The chemical problem at this site on C-type lectin domain family 2 member A, from Laurasiatheria, is that greasy and polar groups sit side by side. Hydrophobic side chains on strands and loops lie among hydroxyls, charges and exposed backbone. A binder has to cover the former without stripping water from the latter and leaving them unpaired.

Target sequence: MECPEKWIGARDKCFYFSDDTRNWTASRRFCSSQRSELAQIDTPEDMKFLKMCTGTSMHWIGLSRALGESWRWTDGATFNAWFEISGNGLFAFLNTDGVSSSRGLVDIKWICSKPRF

The starting design is a 68-residue minibinder with two helices joined by a loop: NRRRRRKIKIIRRILKILKKMMKILVMAEASISEEESEDSEEARKIKRKLKKLLKIDEMLQIMLMKLQ

In silico complex, binder last:
Amino acid sequence: MECPEKWIGARDKCFYFSDDTRNWTASRRFCSSQRSELAQIDTPEDMKFLKMCTGTSMHWIGLSRALGESWRWTDGATFNAWFEISGNGLFAFLNTDGVSSSRGLVDIKWICSKPRF
Amino acid sequence: NRRRRRKIKIIRRILKILKKMMKILVMAEASISEEESEDSEEARKIKRKLKKLLKIDEMLQIMLMKLQ
């Protein structure tokens, strides 16, 4: 399947980069409405592509956790910790210096992903 | 010209500082207690400050684009 209009294909995924800003939960709801997830970052190539496309803006991604528990992707898969997530928050966002966390309450941009093929 | 290149360098430095401030602000809301609602005065102050910084960032990006 080719990526839908306004989505950008990279390897095995289509990505949507928002122009608008929302909190984490509302961002997840948007991605679900598009039959997608908040961005899943499975490989260093995914990370490099997303950092290139997002430039200097902060974007919500598809990692969350309950207090005291391991990080999980929004589709339920366990995060295998192949990159660090800084901070003590429960919801992850991508920044220029890597992935950080917060309570997910502020409005920033977000990224959705879904399988390309 | 030399003056134009100097302006670009200064704007880029300001943008770097601004981005650090915005990240700190987004991470700072993580210290708001879970007992407080997301509509607390502290949370609203953080959101207002972030919105202001995002507008300044947009203005500086436009200025940089015009100079380049």

Nothing here is measured experimentally; the structures and binding effects are all computational predictions.

## Trial 1: E29L, E38L

E29L with E38L versus the starting design: the predicted advantage goes to the starting design, which remains the running best. Binder E29, on helix 1, hydrogen-bonds to target S102 and the backbone of G104, L105 and V106, while E38 in the binder's loop rests against target L105. Leucine cannot make those hydrogen bonds, a plausible reason why the variant finds no reliable binding position.

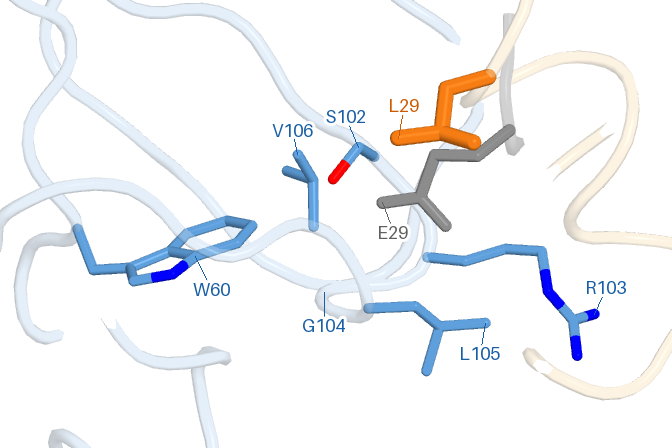
E29L beside target S102 and R103 to V106, with the old side chain gray, the new one orange and target residues blue. Here and below, any dashes link polar atoms that lie close in one sampled model; the text follows the consensus of the predictions, so the two can differ.

## Trial 2: E29Q, E34I

Were the binder to take on E29Q and E34I, the predicted result would be a loss of binding. Glutamine keeps glutamate's reach but drops the charge and swaps an acceptor oxygen for a donor group. No convincing complex emerges. Since binder loop residue E34 has no stable contact to lose, I suspect the target loop needs the carboxylate at 29.

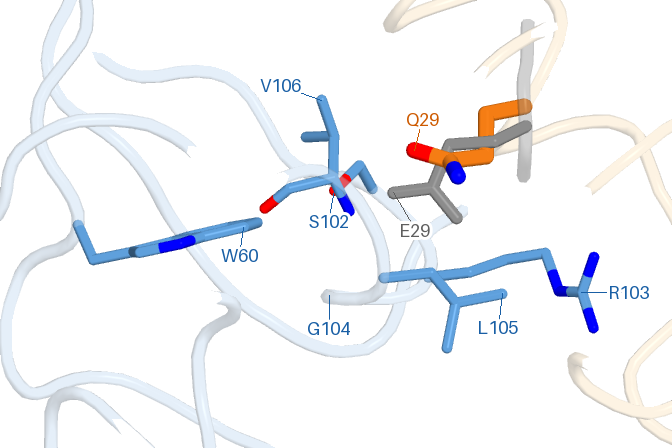
E29Q near target S102, R103, G104, L105 and V106.

## Trial 3: E29F, E34L

Given E29F and E34L, the model expects diminished binding. The binder's placement is again uncertain. Phenylalanine offers a bulky ring to backbone NH groups that need acceptors, which seems a likelier problem than losing the unengaged E34.

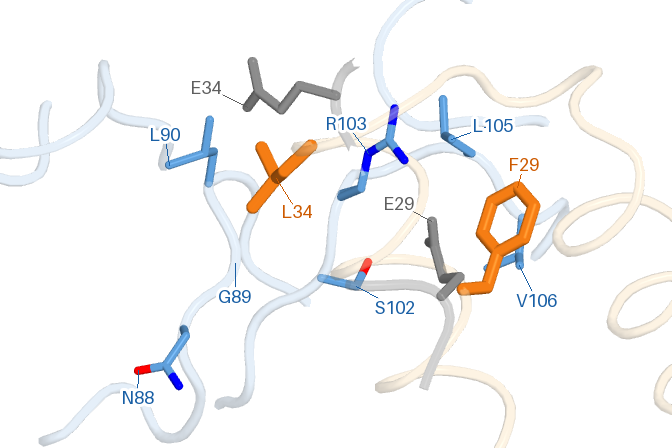
E29F and E34L laid onto the earlier design's pose, with target L90, S102, R103, L105 and V106.

## Trial 4: V26L, M27S, E34K

Once V26L, M27S and E34K are in the sequence, predicted affinity is lower. On helix 1, V26 sits against target M58, F93 and V106, and M27 against target F93 and S100. The variant has no dependable placement. Leucine may crowd that patch and serine may leave it uncovered, though the loop's charge reversal could also contribute.

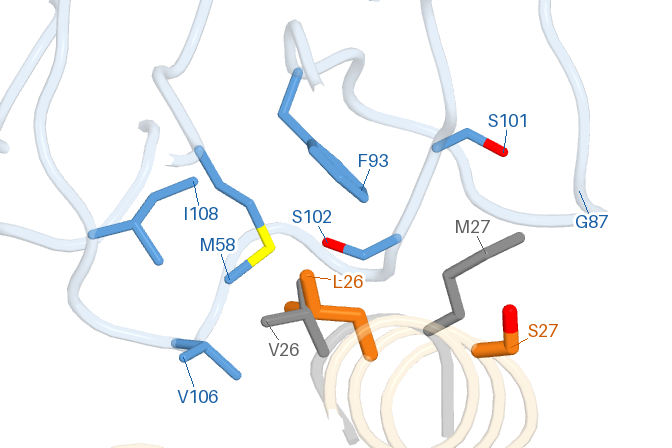
V26L and M27S near target M58, F93 and V106.

## Trial 5: K19A, L54I, D57E

Status of K19A, L54I and D57E: predicted affinity improved over the running best. Helix 1 gives up the hydrogen bond from K19 to target T56, but alanine still touches that threonine. On helix 2, two previously unengaged positions join in: I54 packs against target T21, and the longer E57 reaches a hydrogen bond with target S57. Binder M22 also settles against target M58. A broader interface may explain the gain, and all three substitutions carry forward.

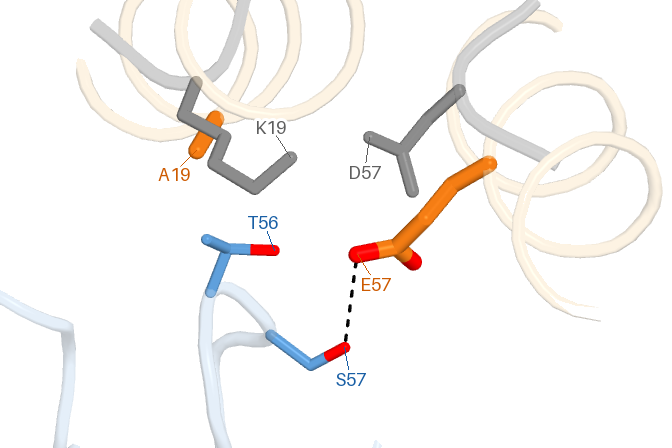
K19A and D57E beside target T56 and S57.

## Trial 6: V26I, M27L, Q61G

V26I, M27L and Q61G versus the running best: a large predicted advantage to the running best. The helix 1 changes look conservative, yet the contacts around target F93 give way to an uncertain placement. The patch may be particular about shape. However, Q61, which only grazes target T56 and S57, becomes glycine, and that could destabilize helix 2.

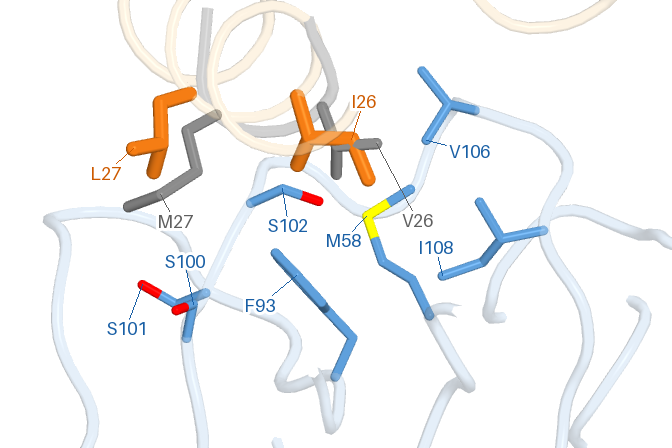
V26I and M27L near target M58, F93, S100 and V106.

## Trial 7: L15F, E29Q, E58G

With L15F, E29Q and E58G, the binder would be predicted to lose much of its binding. No trustworthy complex forms. Binder L15 and E58 only brush target T56 and D19, respectively, whereas E29 bonds to the target backbone from R103 to V106. Losing the carboxylate is again the main suspect, perhaps compounded by a helical glycine.

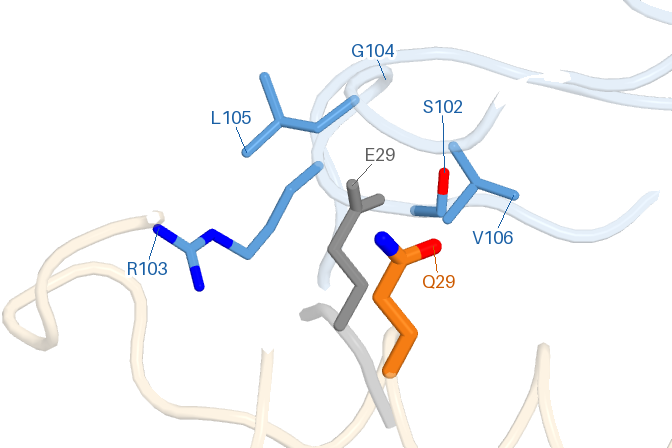
E29Q against target S102 and the loop from R103 to V106.

## Trial 8: M27K, I32M, E36V

Given M27K, I32M and E36V, the model expects weaker binding. Lysine at 27 abandons methionine's contacts with target F93 and S100. In the binder's loop, the backbone hydrogen bond to target R103 shifts from position 32 to 36. That is roughly an even trade, so lost hydrophobic cover may matter more.

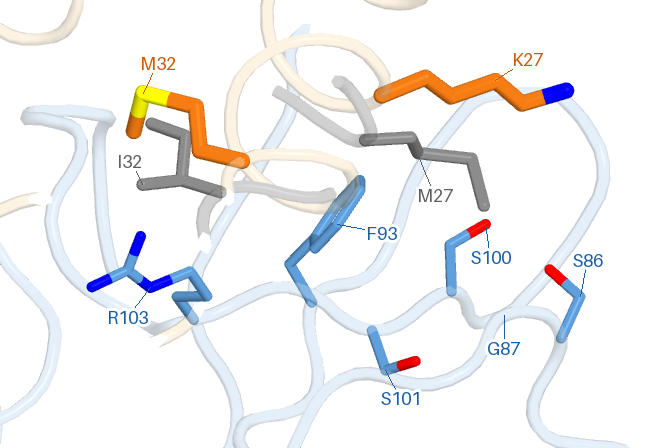
M27K and I32M near target F93, S100 and R103.

## Trial 9: K23L, A43I

Once K23L and A43I are in place, predicted affinity is much higher. Position 23 on helix 1 trades contact with target N95 and a salt bridge to target D97 for packing against target M58 and F93. On helix 2, isoleucine reaches target L105, where alanine has no lasting contact. Added hydrophobic burial plausibly outweighs the losses, which include E29's bond to the target V106 backbone. Both substitutions join the running best.

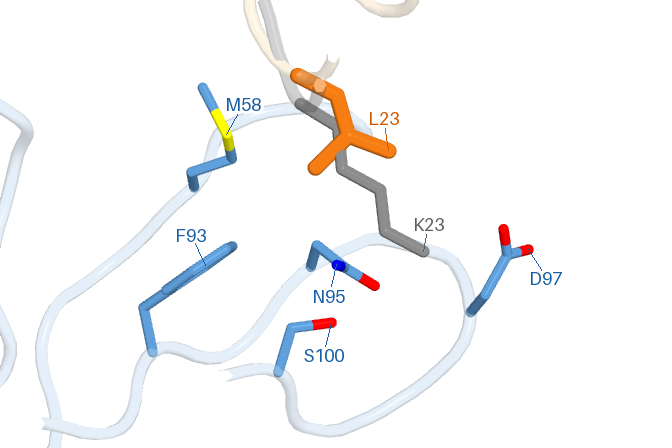
K23L among target M58, F93, N95 and D97.

## Trial 10: A30I, E34D

Status of A30I with E34D: predicted affinity diminished versus the running best. Isoleucine at 30 on helix 1 meets target S102 just as alanine does, and the shorter D34 loses a faint contact with target L90 and R103. Backbone bonding to R103 moves from binder S33 and E36 to I32, while E29 gains contacts. This mixed picture does not clearly explain the loss.

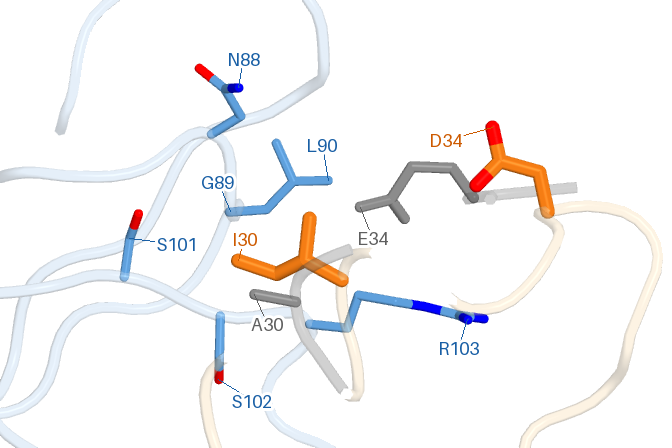
A30I and E34D near target L90, S102 and R103.

## Trial 11: L23K, E35S

L23K with E35S versus the running best: a predicted tie, so neither is kept. Lysine gives up leucine's packing on target M58 and F93 and recovers target N95 and the D97 salt bridge. Binder loop position 35 stays unengaged. Position 23 apparently has two workable options, which suggests that A43I supplies much of the gain in trial 9, assuming E35S is neutral.

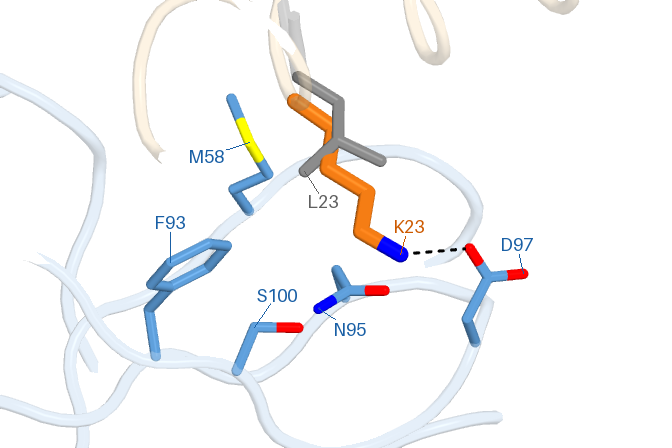
L23K with target M58, F93, N95 and D97.

## Trial 12: M22Q, E58D

Were the binder to adopt M22Q and E58D, the predicted result would be an improvement in binding. On helix 1, glutamine lies against target M58, which methionine now only skims. On helix 2, D58 forms a salt bridge with target K109 where glutamate has no stable partner, and I54 adds contact with target I108. The shorter acid may simply hold its charge in a better place. Both substitutions carry forward, with the credit undivided.

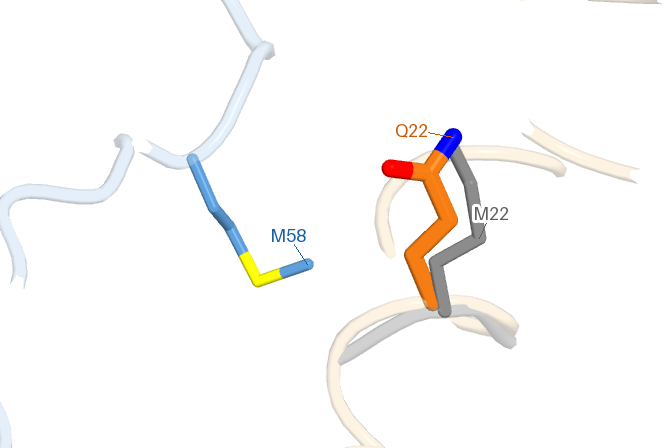
M22Q beside target M58.

## Trial 13: A19K, E34A, I54E

For A19K, E34A and I54E, the model expects sharply diminished binding. Glutamate at 54 loses target I108 and hardly reaches target T21. K19 hydrogen-bonds to target S57, while A34 remains marginal. Binder Q22, E57 and D58 lose their contacts with target M58, S57 and K109, respectively. A charge in the hydrophobic spot at 54 may loosen this whole end of the interface.

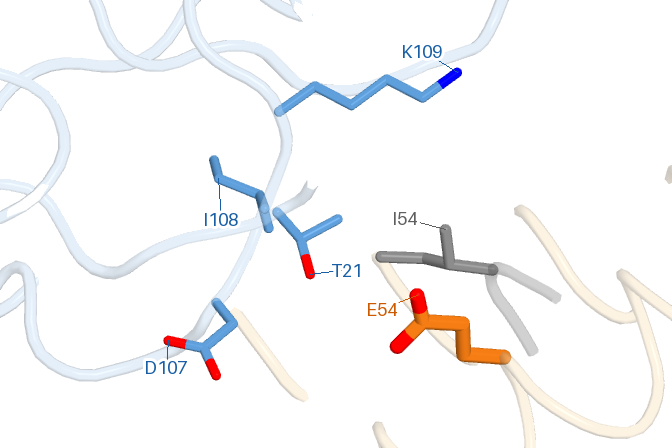
I54E near target T21, D107, I108 and K109.

## Trial 14: L15F, E29V, I54M

Once L15F, E29V and I54M are in the sequence, predicted affinity is far lower. The binder docks differently: V29 has no stable contact, M54 lies on target L105 instead of T21 and I108, and F15 brushes target R103. Valine cannot supply glutamate's hydrogen bonds, which may be what frees the binder to move.

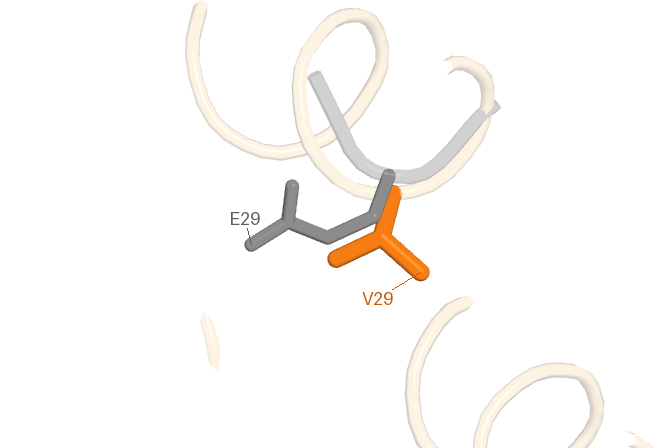
E29V, with the old binder laid onto the new pose and no target residue close enough to draw.

## Trial 15: E29R, I54V

Status of E29R with I54V: predicted affinity greatly diminished versus the running best. The binder again shifts, leaving R29 unengaged and V54 on target L105. Arginine is a hydrogen-bond donor where the target backbone seems to need an acceptor. Valine's shorter reach toward target T21 and I108 may also contribute.

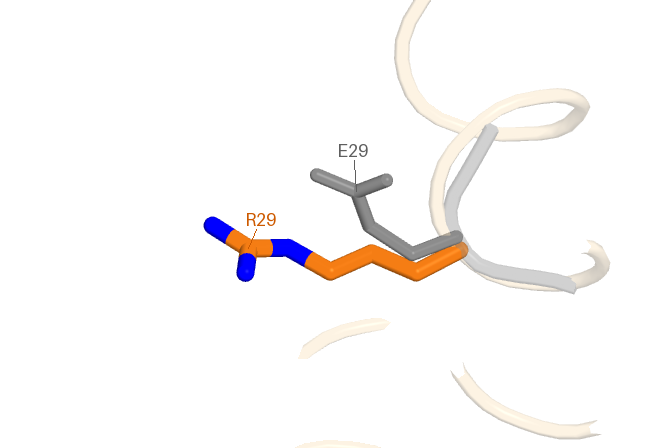
E29R, with the old binder laid onto the new pose and no target residue within drawing range.

## Trial 16: E38K, I43F

E38K with I43F versus the running best: a tie in predicted binding, and neither is adopted. Phenylalanine covers target L105 as isoleucine does, while K38 largely withdraws from it. Binder K47 gains a salt bridge to target D107. Position 43 seems to accept more than one large hydrophobe, although offsetting effects are possible.

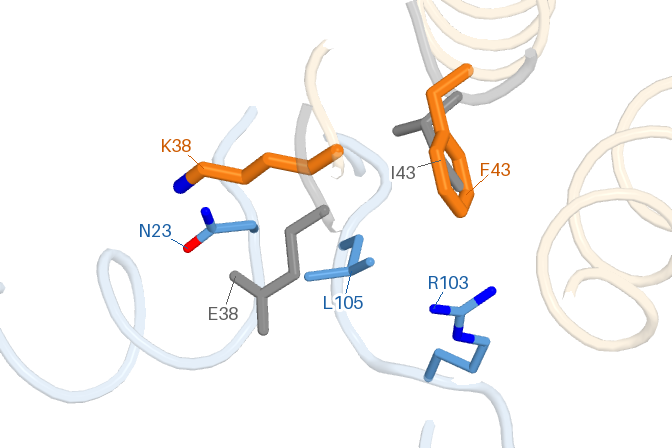
I43F and E38K near target N23, R103 and L105.

## Trial 17: L50I, I54Y

If the binder took on L50I and I54Y, the predicted result would be a large loss of binding. On helix 2, I50 keeps leucine's contact with target V106. Y54 retains target T21 and I108 and also reaches target K109, whose salt bridge with binder D58 disappears. The ring may intrude on that pairing, so touching more of the target need not help.

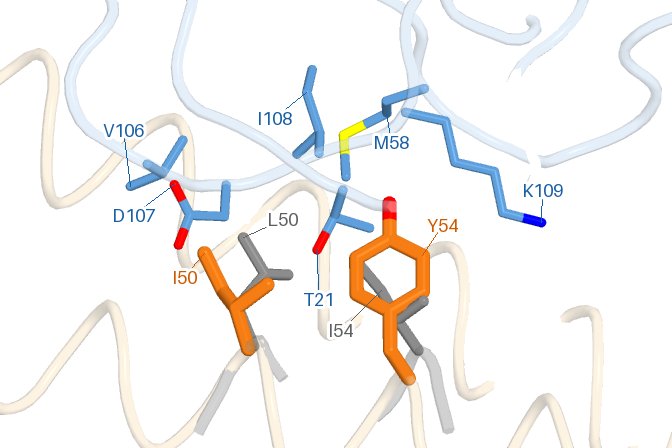
I54Y and L50I near target T21, V106, I108 and K109.

## Trial 18: L15R, L23F

Given L15R and L23F, the model expects much weaker binding. R15 loses leucine's faint contact with target T56, and F23 fails to keep target F93. Binder Q22 and I54 also release target M58 and I108. Since leucine and lysine both work at 23, a rigid ring may be the wrong shape there.

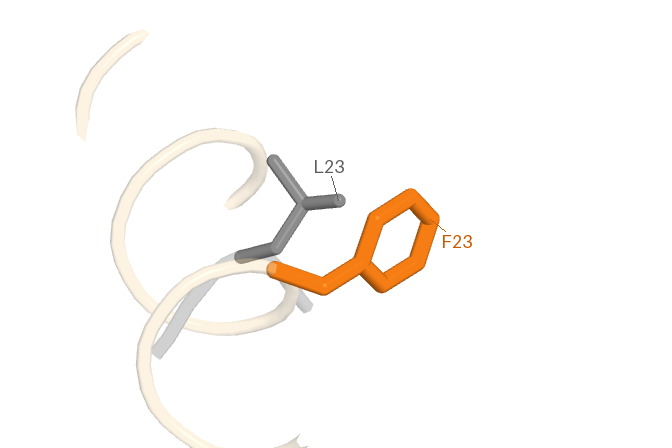
L23F, with the old binder laid onto the new pose and no target residue near enough to show.

## Trial 19: K16M, A30V, S33A

With K16M, A30V and S33A in the sequence, predicted affinity is much lower. Binder position 16 stays unengaged, V30 still meets target S102, and A33 keeps the backbone bond to target R103. Only A19's contact with target T56 disappears, which hardly explains so large a drop. As in trial 10, a branched residue at 30 may fit poorly.

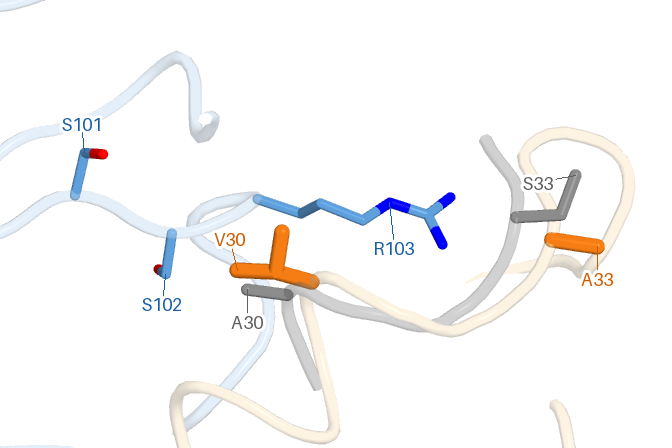
A30V and S33A near target S101, S102 and R103.

## What the target wants from a binder

The overall best design comes from trial 12 and carries K19A, M22Q, K23L, A43I, L54I, D57E and E58D. It has a confidently modelled interface and is predicted to bind far better than the start.

Final sequence: NRRRRRKIKIIRRILKILAKMQLILVMAEASISEEESEDSEEIRKIKRKLKKLIKIEDMLQIMLMKLQ

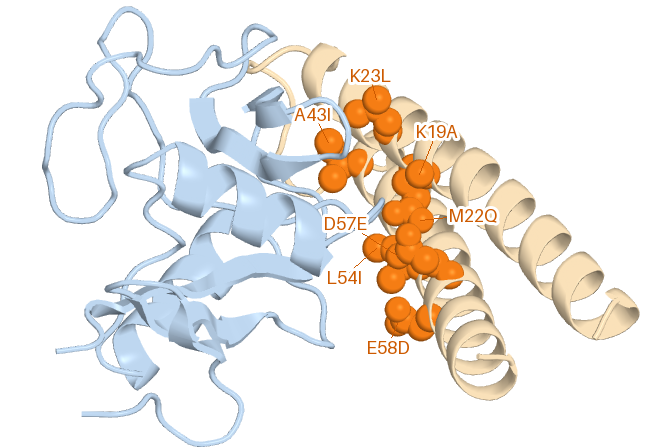
The whole final complex, with the target pale blue, the binder pale orange and side chains that differ from the start as orange spheres.

The predictions favor glutamate at binder position 29, facing target S102 and the backbone of R103 to G104 and L105. Every variant lacking it fares worse, though each also carries other substitutions. Around it, they favor compact V26 against target M58, F93 and V106, small A30 against target S102, and leucine or lysine at 23. Keeping M27 also looks prudent, and the best design pairs binder A19 with target T56 and Q22 with target M58.

On helix 2, they favor a large hydrophobe at 43 over target L105, L50 on target V106, and I54 against target T21 and I108. The polar edge suits binder E57 bonding to target S57 and D58 pairing with target K109.

The changes to avoid, on this computed evidence, are losing the carboxylate at 29, enlarging 26 or 30, putting an aromatic ring at 23, and placing a charge or a bulky ring at 54.